The target is small ribosomal subunit protein bS16c from Cyanophora paradoxa. Its modelled binding site spans helix, strand and loop, and the binder is a nanobody (VHH).

Target sequence: MVKLRLKRYGRKGQVTYRIVAMNNLSRRDGKAIEELGFYNPRTNESSLNIANIKRRIEQGAQPTNTVRYILAKANIL

Starting nanobody: QVQLVESGGGVVQPGRSLRLSCAASGFAEFTIYEGWYRQAPGKQRELVASIFVIFNSENYADSVKGRFTISRDNSKNTMYLQMNSLKPEDTAVYYCAKLAIDRDLTIEEYWGQGTQVTVSS

Structure prediction before any mutation:
């Protein structure tokens, strides 16, 4: 089962956040199958790959509650 | 933990202005959404104005478009609602809310205690 998950990247003081597609069953520290969004809180830069997010959801990907709230507020869900 | 405190409410005559403030304290990883809601006696709480932070987009209830403006001052960690051309139907308790991501990457919803706005002649 593929999940859409928020992940923290980078080192202390220089973190970024990404929405990623991941295999739920195989790896707790595993690699993302696909990166779908990006947010840098230091620069306030963000992006969201809406088309690929919708495709993953149509294919049965399950957003976590955090991602679901973000997508709902963005009017994607 | 984030704490929100509203201020700036009061009693004003129709046609006048008020500016509400929502001071935030505490820590969150980042803010997804900030907003102002209001609740008149006997009515459901309704959205007044909001900002979706990571898309920098604003949304307003139809009843307040053109009269109310939401804004932020990040240096003071404060959100504002500028309310112009106030009408008696704007009378309500006004609440600020924040939807934020905490350190464990879970989503949390925070509310203030509310500030009364009364518009009467």
């Amino acid at each position: 089962m593929v999940k859409l998950r928020l992940k923290r990247y980078g080192r202390k003081g220089q973190v970024t956040y990404r929405i990623v597609a991941m295999n739920n069953l195989s790896r707790r520290d595993g690699k993302a199958i696909e990166e779908l969004g990006f947010y840098n809180p230091r620069t306030n830069e963000s992006s969201l790959n809406i088309a690929n997010i919708k495709r993953r959801i149509e294919q049965g990907a399950q957003p976590t509650n955090t991602v679901r709230y973000i997508l709902a507020k963005a009017n994607i869900l | 933990q984030v704490q929100l405190v509203e201020s700036g409410g009061g009693v004003v005559q129709p046609g006048r202005s008020l500016r509400l403030s929502c001071a935030a304290s505490g820590f969150a990883e980042f803010t997804i959404y900030e907003g102002w809601y209001r609740q008149a006696p006997g009515k459901q709480r309704e959205l007044v104005a909001s900002i979706f932070v990571i898309f920098n987009s604003e949304n307003y209830a139809d009843s307040v478009k053109g009269r109310f403006t939401i804004s932020r001052d990040n240096s003071k960690n404060t959100m504002y609602l500028q309310m112009n051309s106030l009408k008696p139907e704007d009378t309500a308790v006004y609440y600020c809310a924040k939807l934020a991501i905490d350190r464990d990457l879970t989503i949390e919803e925070y509310w203030g205690q509310g500030t009364q706005v009364t518009v009467s002649s």

Numbering runs sequentially along each chain, not by an antibody scheme. The target's site includes helical Thr66, Tyr69, Ile70, Lys73 and Ala74, strand residues Leu6, Arg8, Tyr17, Tyr39, Asn44, Ser46 and Leu48, and Pro41 in a loop. All structures and outcomes are computed, and none is confirmed by experiment. Each variant is compared with the parent, the best design so far.

## Val53Met

Q: The starting nanobody has no reliable pose, so the contacts of its CDR2 Val53 are unknown. Does Val53Met make it a weaker binder?

A: Not weaker, just equivalent in the prediction. The pose remains uncertain, and the parent stays.

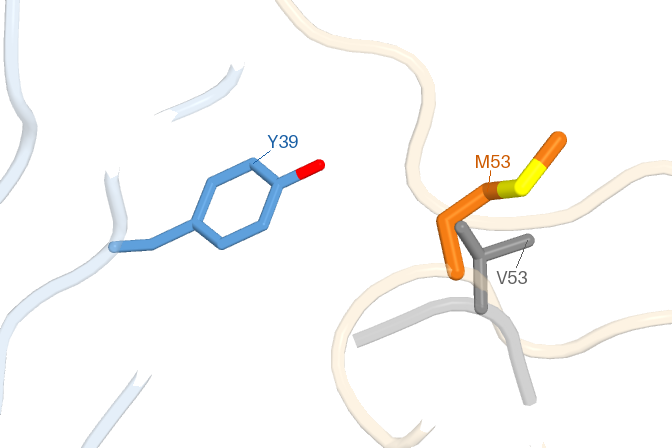
Val53Met is shown with target Tyr39, the old side chain in gray, the new in orange and the target in blue. These views use one predicted model apiece and draw its polar contacts as dashes; a bond that most other predictions lack is treated as absent in the text.

## Phe55Gly

Q: CDR2 Phe55 also has no established partners. How would you characterise Phe55Gly?

A: Predicted binding is unchanged. The glycine makes a backbone hydrogen bond to target Ser46, but is not kept.

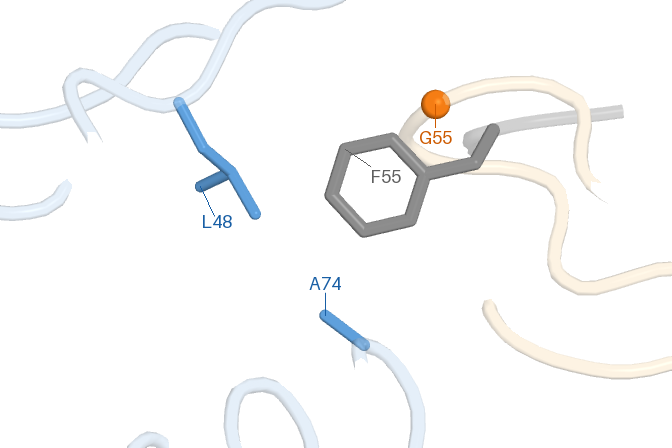
Phe55Gly is shown with target Leu48 and Ala74.

## Glu29Tyr

Q: CDR1 Glu29 cannot be placed reliably against the target. What does Glu29Tyr do to binding?

A: Nothing notable; predicted binding holds steady. No dependable pose emerges, and Glu29 stays.

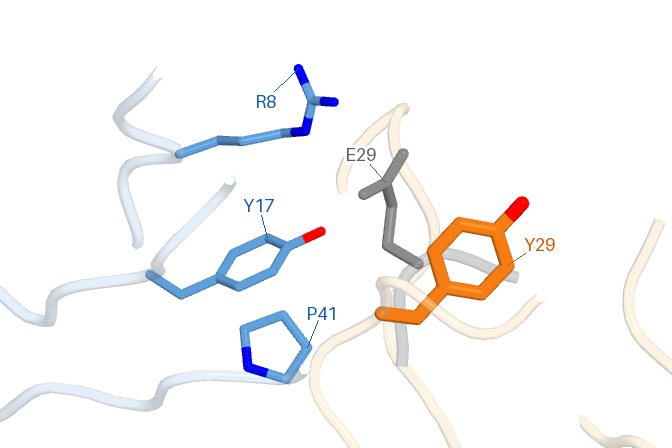
Glu29Tyr is shown with target Arg8, Tyr17 and Pro41.

## Tyr33Glu

Q: The contacts of CDR1 Tyr33 are likewise unknown. Might Tyr33Glu weaken the binder?

A: Not weaker; predicted to be far stronger, in fact. The nanobody takes a defined pose, with Glu33 hydrogen-bonding to target Tyr69 and forming a salt bridge with target Lys73. The carboxylate probably anchors it to the helix through a charge pairing tyrosine cannot offer. This variant becomes the parent.

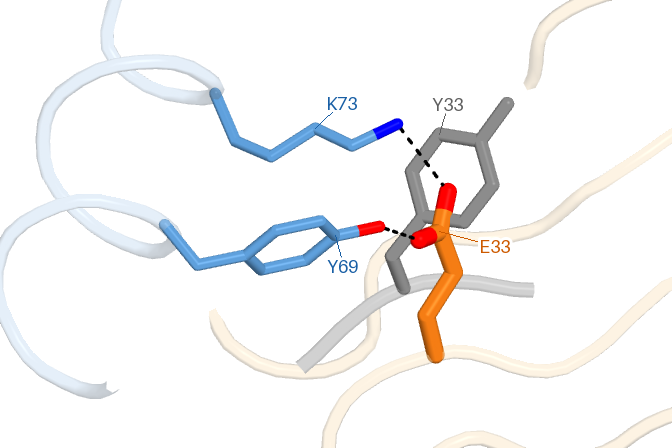
Tyr33Glu is shown with target Tyr69 and Lys73.

## Glu33Ser

Q: Glu33 engages target Tyr69 and Lys73. What is the outcome of Glu33Ser?

A: Predicted binding is impaired. Serine makes no lasting contact, and packing shifts elsewhere. It is presumably too short to replace glutamate, and lacks its charge. Glu33 stays.

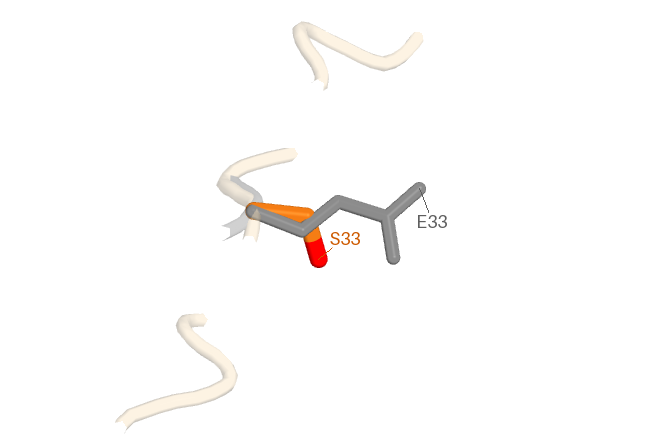
Glu33Ser is shown with the parent laid onto the new pose and no target residue near enough to draw.

## Phe55Ser

Q: Phe55 now rests against target Leu48 and Ala74. What does Phe55Ser do?

A: It weakens predicted binding. Serine finds no stable partner, suggesting that this nonpolar patch prefers a large hydrophobic group. Glycine may have cost nothing earlier because that parent had no settled pose to disturb. Phe55 stays.

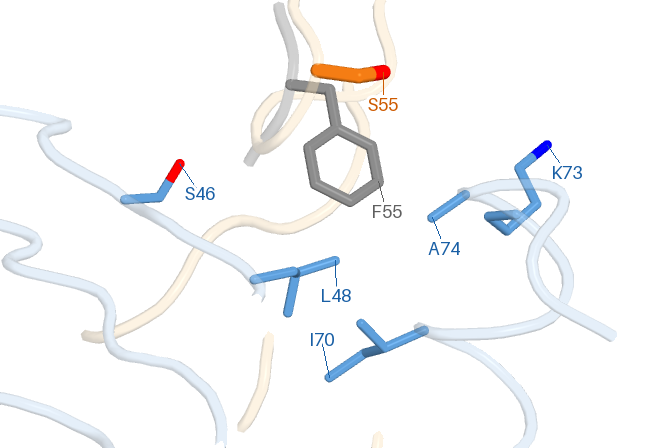
Phe55Ser is shown with target Ser46, Leu48, Ile70, Lys73 and Ala74.

## Ile54Phe

Q: CDR2 Ile54 lies against target Tyr39 and Ile70, with a backbone hydrogen bond to Ser46. Is Ile54Phe a weaker binder?

A: No, it is modelled as equivalent. The ring keeps both packing partners and also meets target Ser46, Ser47 and Leu48. However, the backbone bond disappears, as does binder Glu33's hydrogen bond to target Tyr69. Gains and losses may cancel, and Ile54 stays.

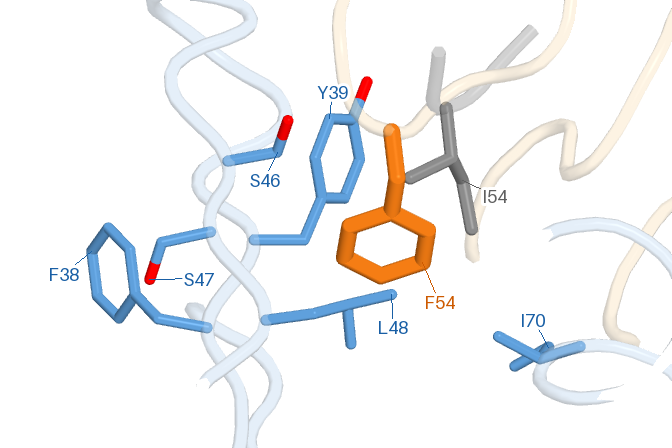
Ile54Phe is shown with target Phe38, Tyr39, Ser46, Ser47, Leu48 and Ile70.

## Val53Leu

Q: Val53 makes a backbone hydrogen bond to target Asn44. How would you characterise Val53Leu?

A: Computed binding is unchanged. Leucine loses that bond and only grazes target Tyr39 and Asn44, so its extra bulk probably buries little surface. Val53 stays.

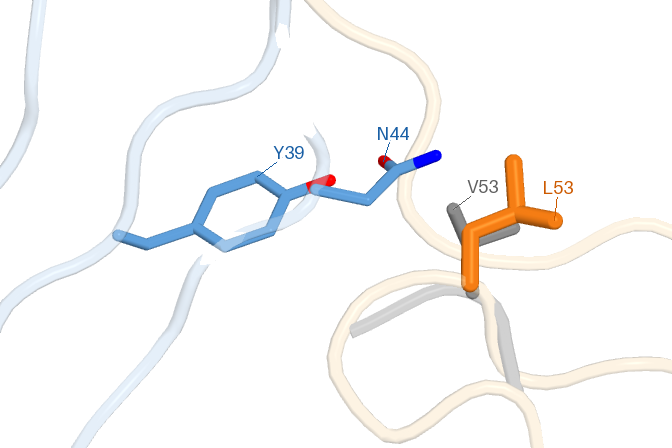
Val53Leu is shown with target Tyr39 and Asn44.

## Phe52Glu

Q: CDR2 Phe52 sits against target Tyr69, Ile70 and Lys73. What does Phe52Glu do to binding?

A: It is predicted to weaken binding. Glutamate forms a salt bridge with target Lys73 but gives up the ring's packing. A second acid for that lysine apparently cannot repay the lost hydrophobic cover. Phe52 stays.

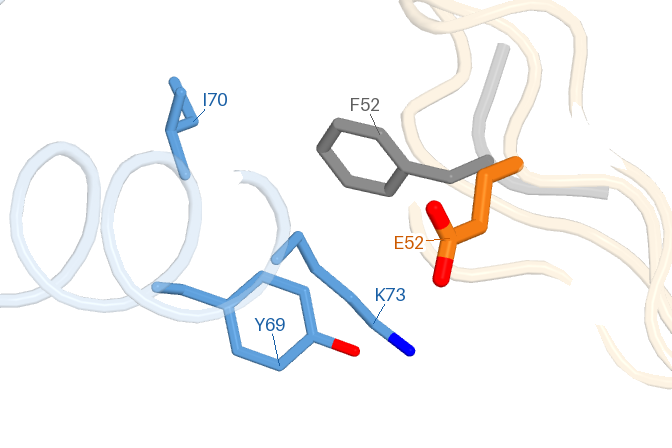
Phe52Glu is shown with target Tyr69, Ile70 and Lys73.

## Thr106Glu

Q: CDR3 Thr106 only brushes target Thr66. Does Thr106Glu give a weaker binder?

A: Not weaker; the prediction is stronger, in fact. Glutamate's contact with target Thr66 is just as marginal, so the contacts do not explain the gain. Added negative charge may suit a target rich in lysine and arginine. The substitution joins Glu33 in the parent.

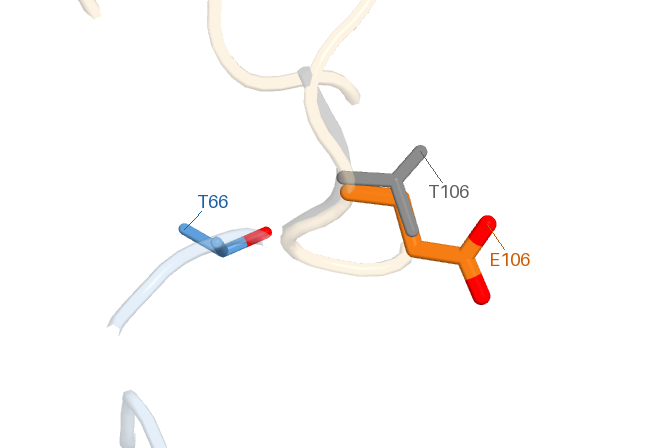
Thr106Glu is shown with target Thr66.

## Ile101Leu

Q: CDR3 Ile101 leans on target Leu6. What is the outcome of Ile101Leu?

A: Predicted binding is slightly improved. Leucine only skims target Leu6 and Thr66, while binder Phe52 regains contact with target Ile70 and other contacts drop away. The small gain has no clear local cause. This variant becomes the parent.

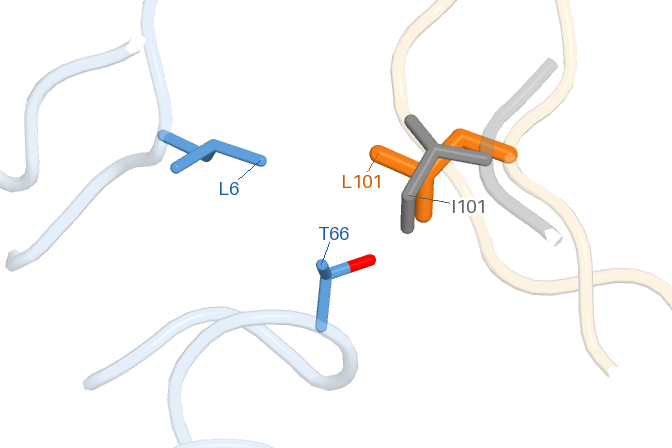
Ile101Leu is shown with target Leu6 and Thr66.

## Val53Met on the current parent

Q: Val53 now makes only glancing contact with target Tyr39 and Asn44. What does Val53Met do here?

A: Nothing notable; modelled binding holds steady. Methionine just reaches target Tyr39, again suggesting a peripheral position. Val53 stays.

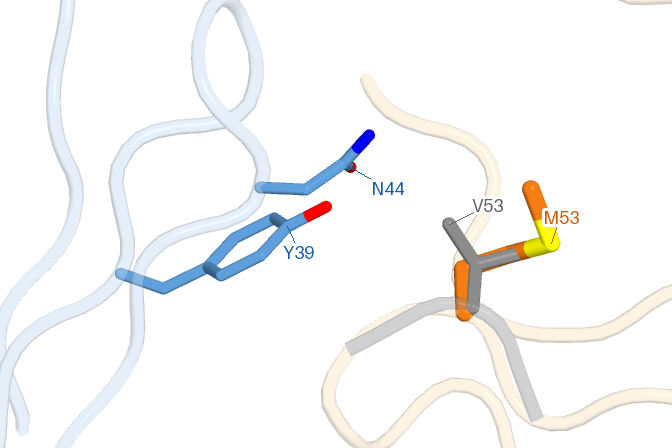
Val53Met is shown with target Tyr39 and Asn44.

## Arg103Gln

Q: CDR3 Arg103 makes a backbone hydrogen bond to target Arg8. Might Arg103Gln weaken the binder?

A: Not weaker, just equivalent as computed. Glutamine keeps the bond, which probably does not depend on this side chain. The parent is unchanged.

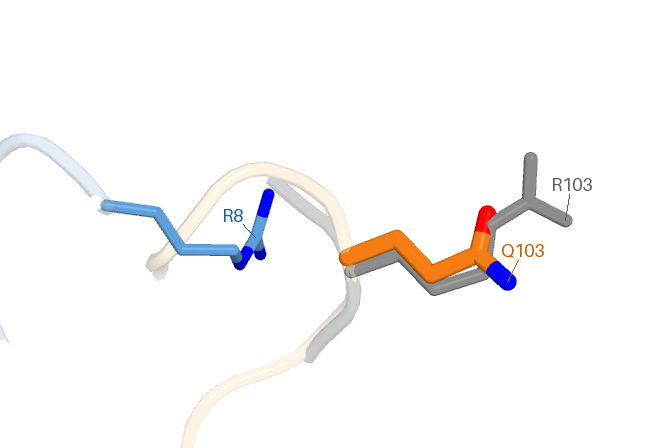
Arg103Gln is shown with target Arg8.

## Asp104Trp

Q: CDR3 Asp104 has no consistent partner on the target. How would you characterise Asp104Trp?

A: Binding is expected to be unchanged. Tryptophan finds no lasting partner either, so its large ring probably goes unused. Asp104 stays.

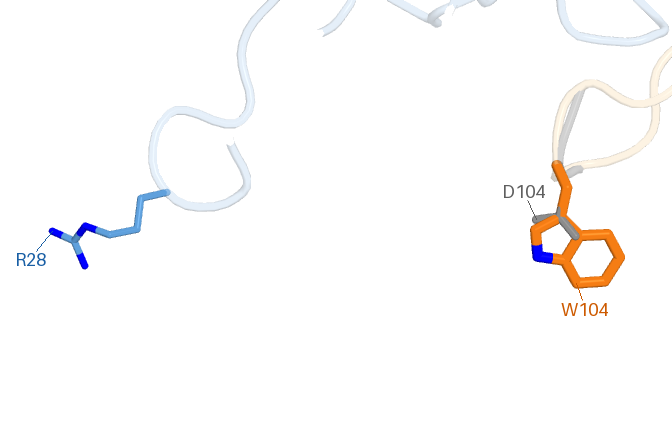
Asp104Trp is shown with target Arg28.

## Leu99Asp

Q: CDR3 Leu99 presses against target Tyr69. What does Leu99Asp do to binding?

A: It greatly weakens predicted binding. Aspartate still touches target Tyr69 and hydrogen-bonds to it, but binder Glu33 loses its own bond to that tyrosine, and binder Phe52 loses contact with target Tyr69 and Ile70. A charge here probably costs much to strip of water and disrupts the neighbouring anchors. Leu99 stays.

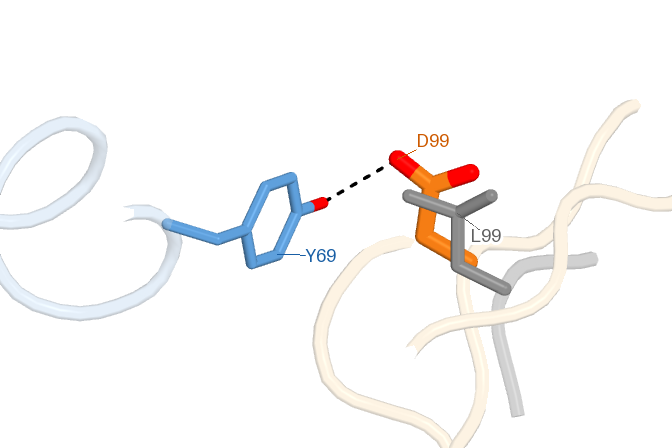
Leu99Asp is shown with target Tyr69.

## What the target wants

The best design carries Tyr33Glu/Ile101Leu/Thr106Glu. It is predicted to bind far better than the start, with moderate confidence in the modelled interface.

Final nanobody: QVQLVESGGGVVQPGRSLRLSCAASGFAEFTIEEGWYRQAPGKQRELVASIFVIFNSENYADSVKGRFTISRDNSKNTMYLQMNSLKPEDTAVYYCAKLALDRDLEIEEYWGQGTQVTVSS

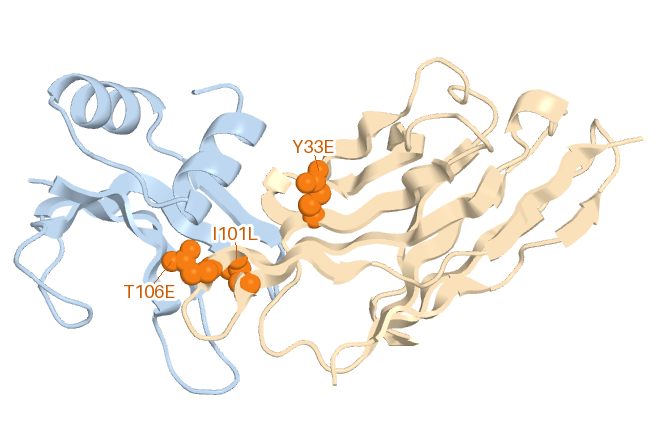
The final complex is shown with the target pale blue, the binder pale orange and the substituted side chains as orange spheres.

Above all, the predictions favor glutamate at binder position 33, pairing with target Tyr69 and Lys73. Around it they favor bulky nonpolar side chains: Phe52 on target Tyr69, Ile70 and Lys73, Phe55 on target Leu48 and Ala74, and Leu99 on target Tyr69. Binder position 54 accepts isoleucine or phenylalanine against target Tyr39 and Ile70. Binder Glu106 helps and Leu101 helps slightly, for uncertain reasons.

The modelled interface also uses binder Glu29 to pair with target Arg8 and Tyr17, and Phe30 to cover target Tyr17, Tyr39 and Pro41. Binder Ile32, Leu105 and Ile107 add nonpolar contact, although no variant tests any of these residues from a settled pose.

The predictions count against serine at binder positions 33 and 55, and against trading the hydrophobic residues at 52 or 99 for an acid, even when a new salt bridge or hydrogen bond appears. They are indifferent to the substitutions tried at 53, 103 and 104, where the side chains seem to contribute little.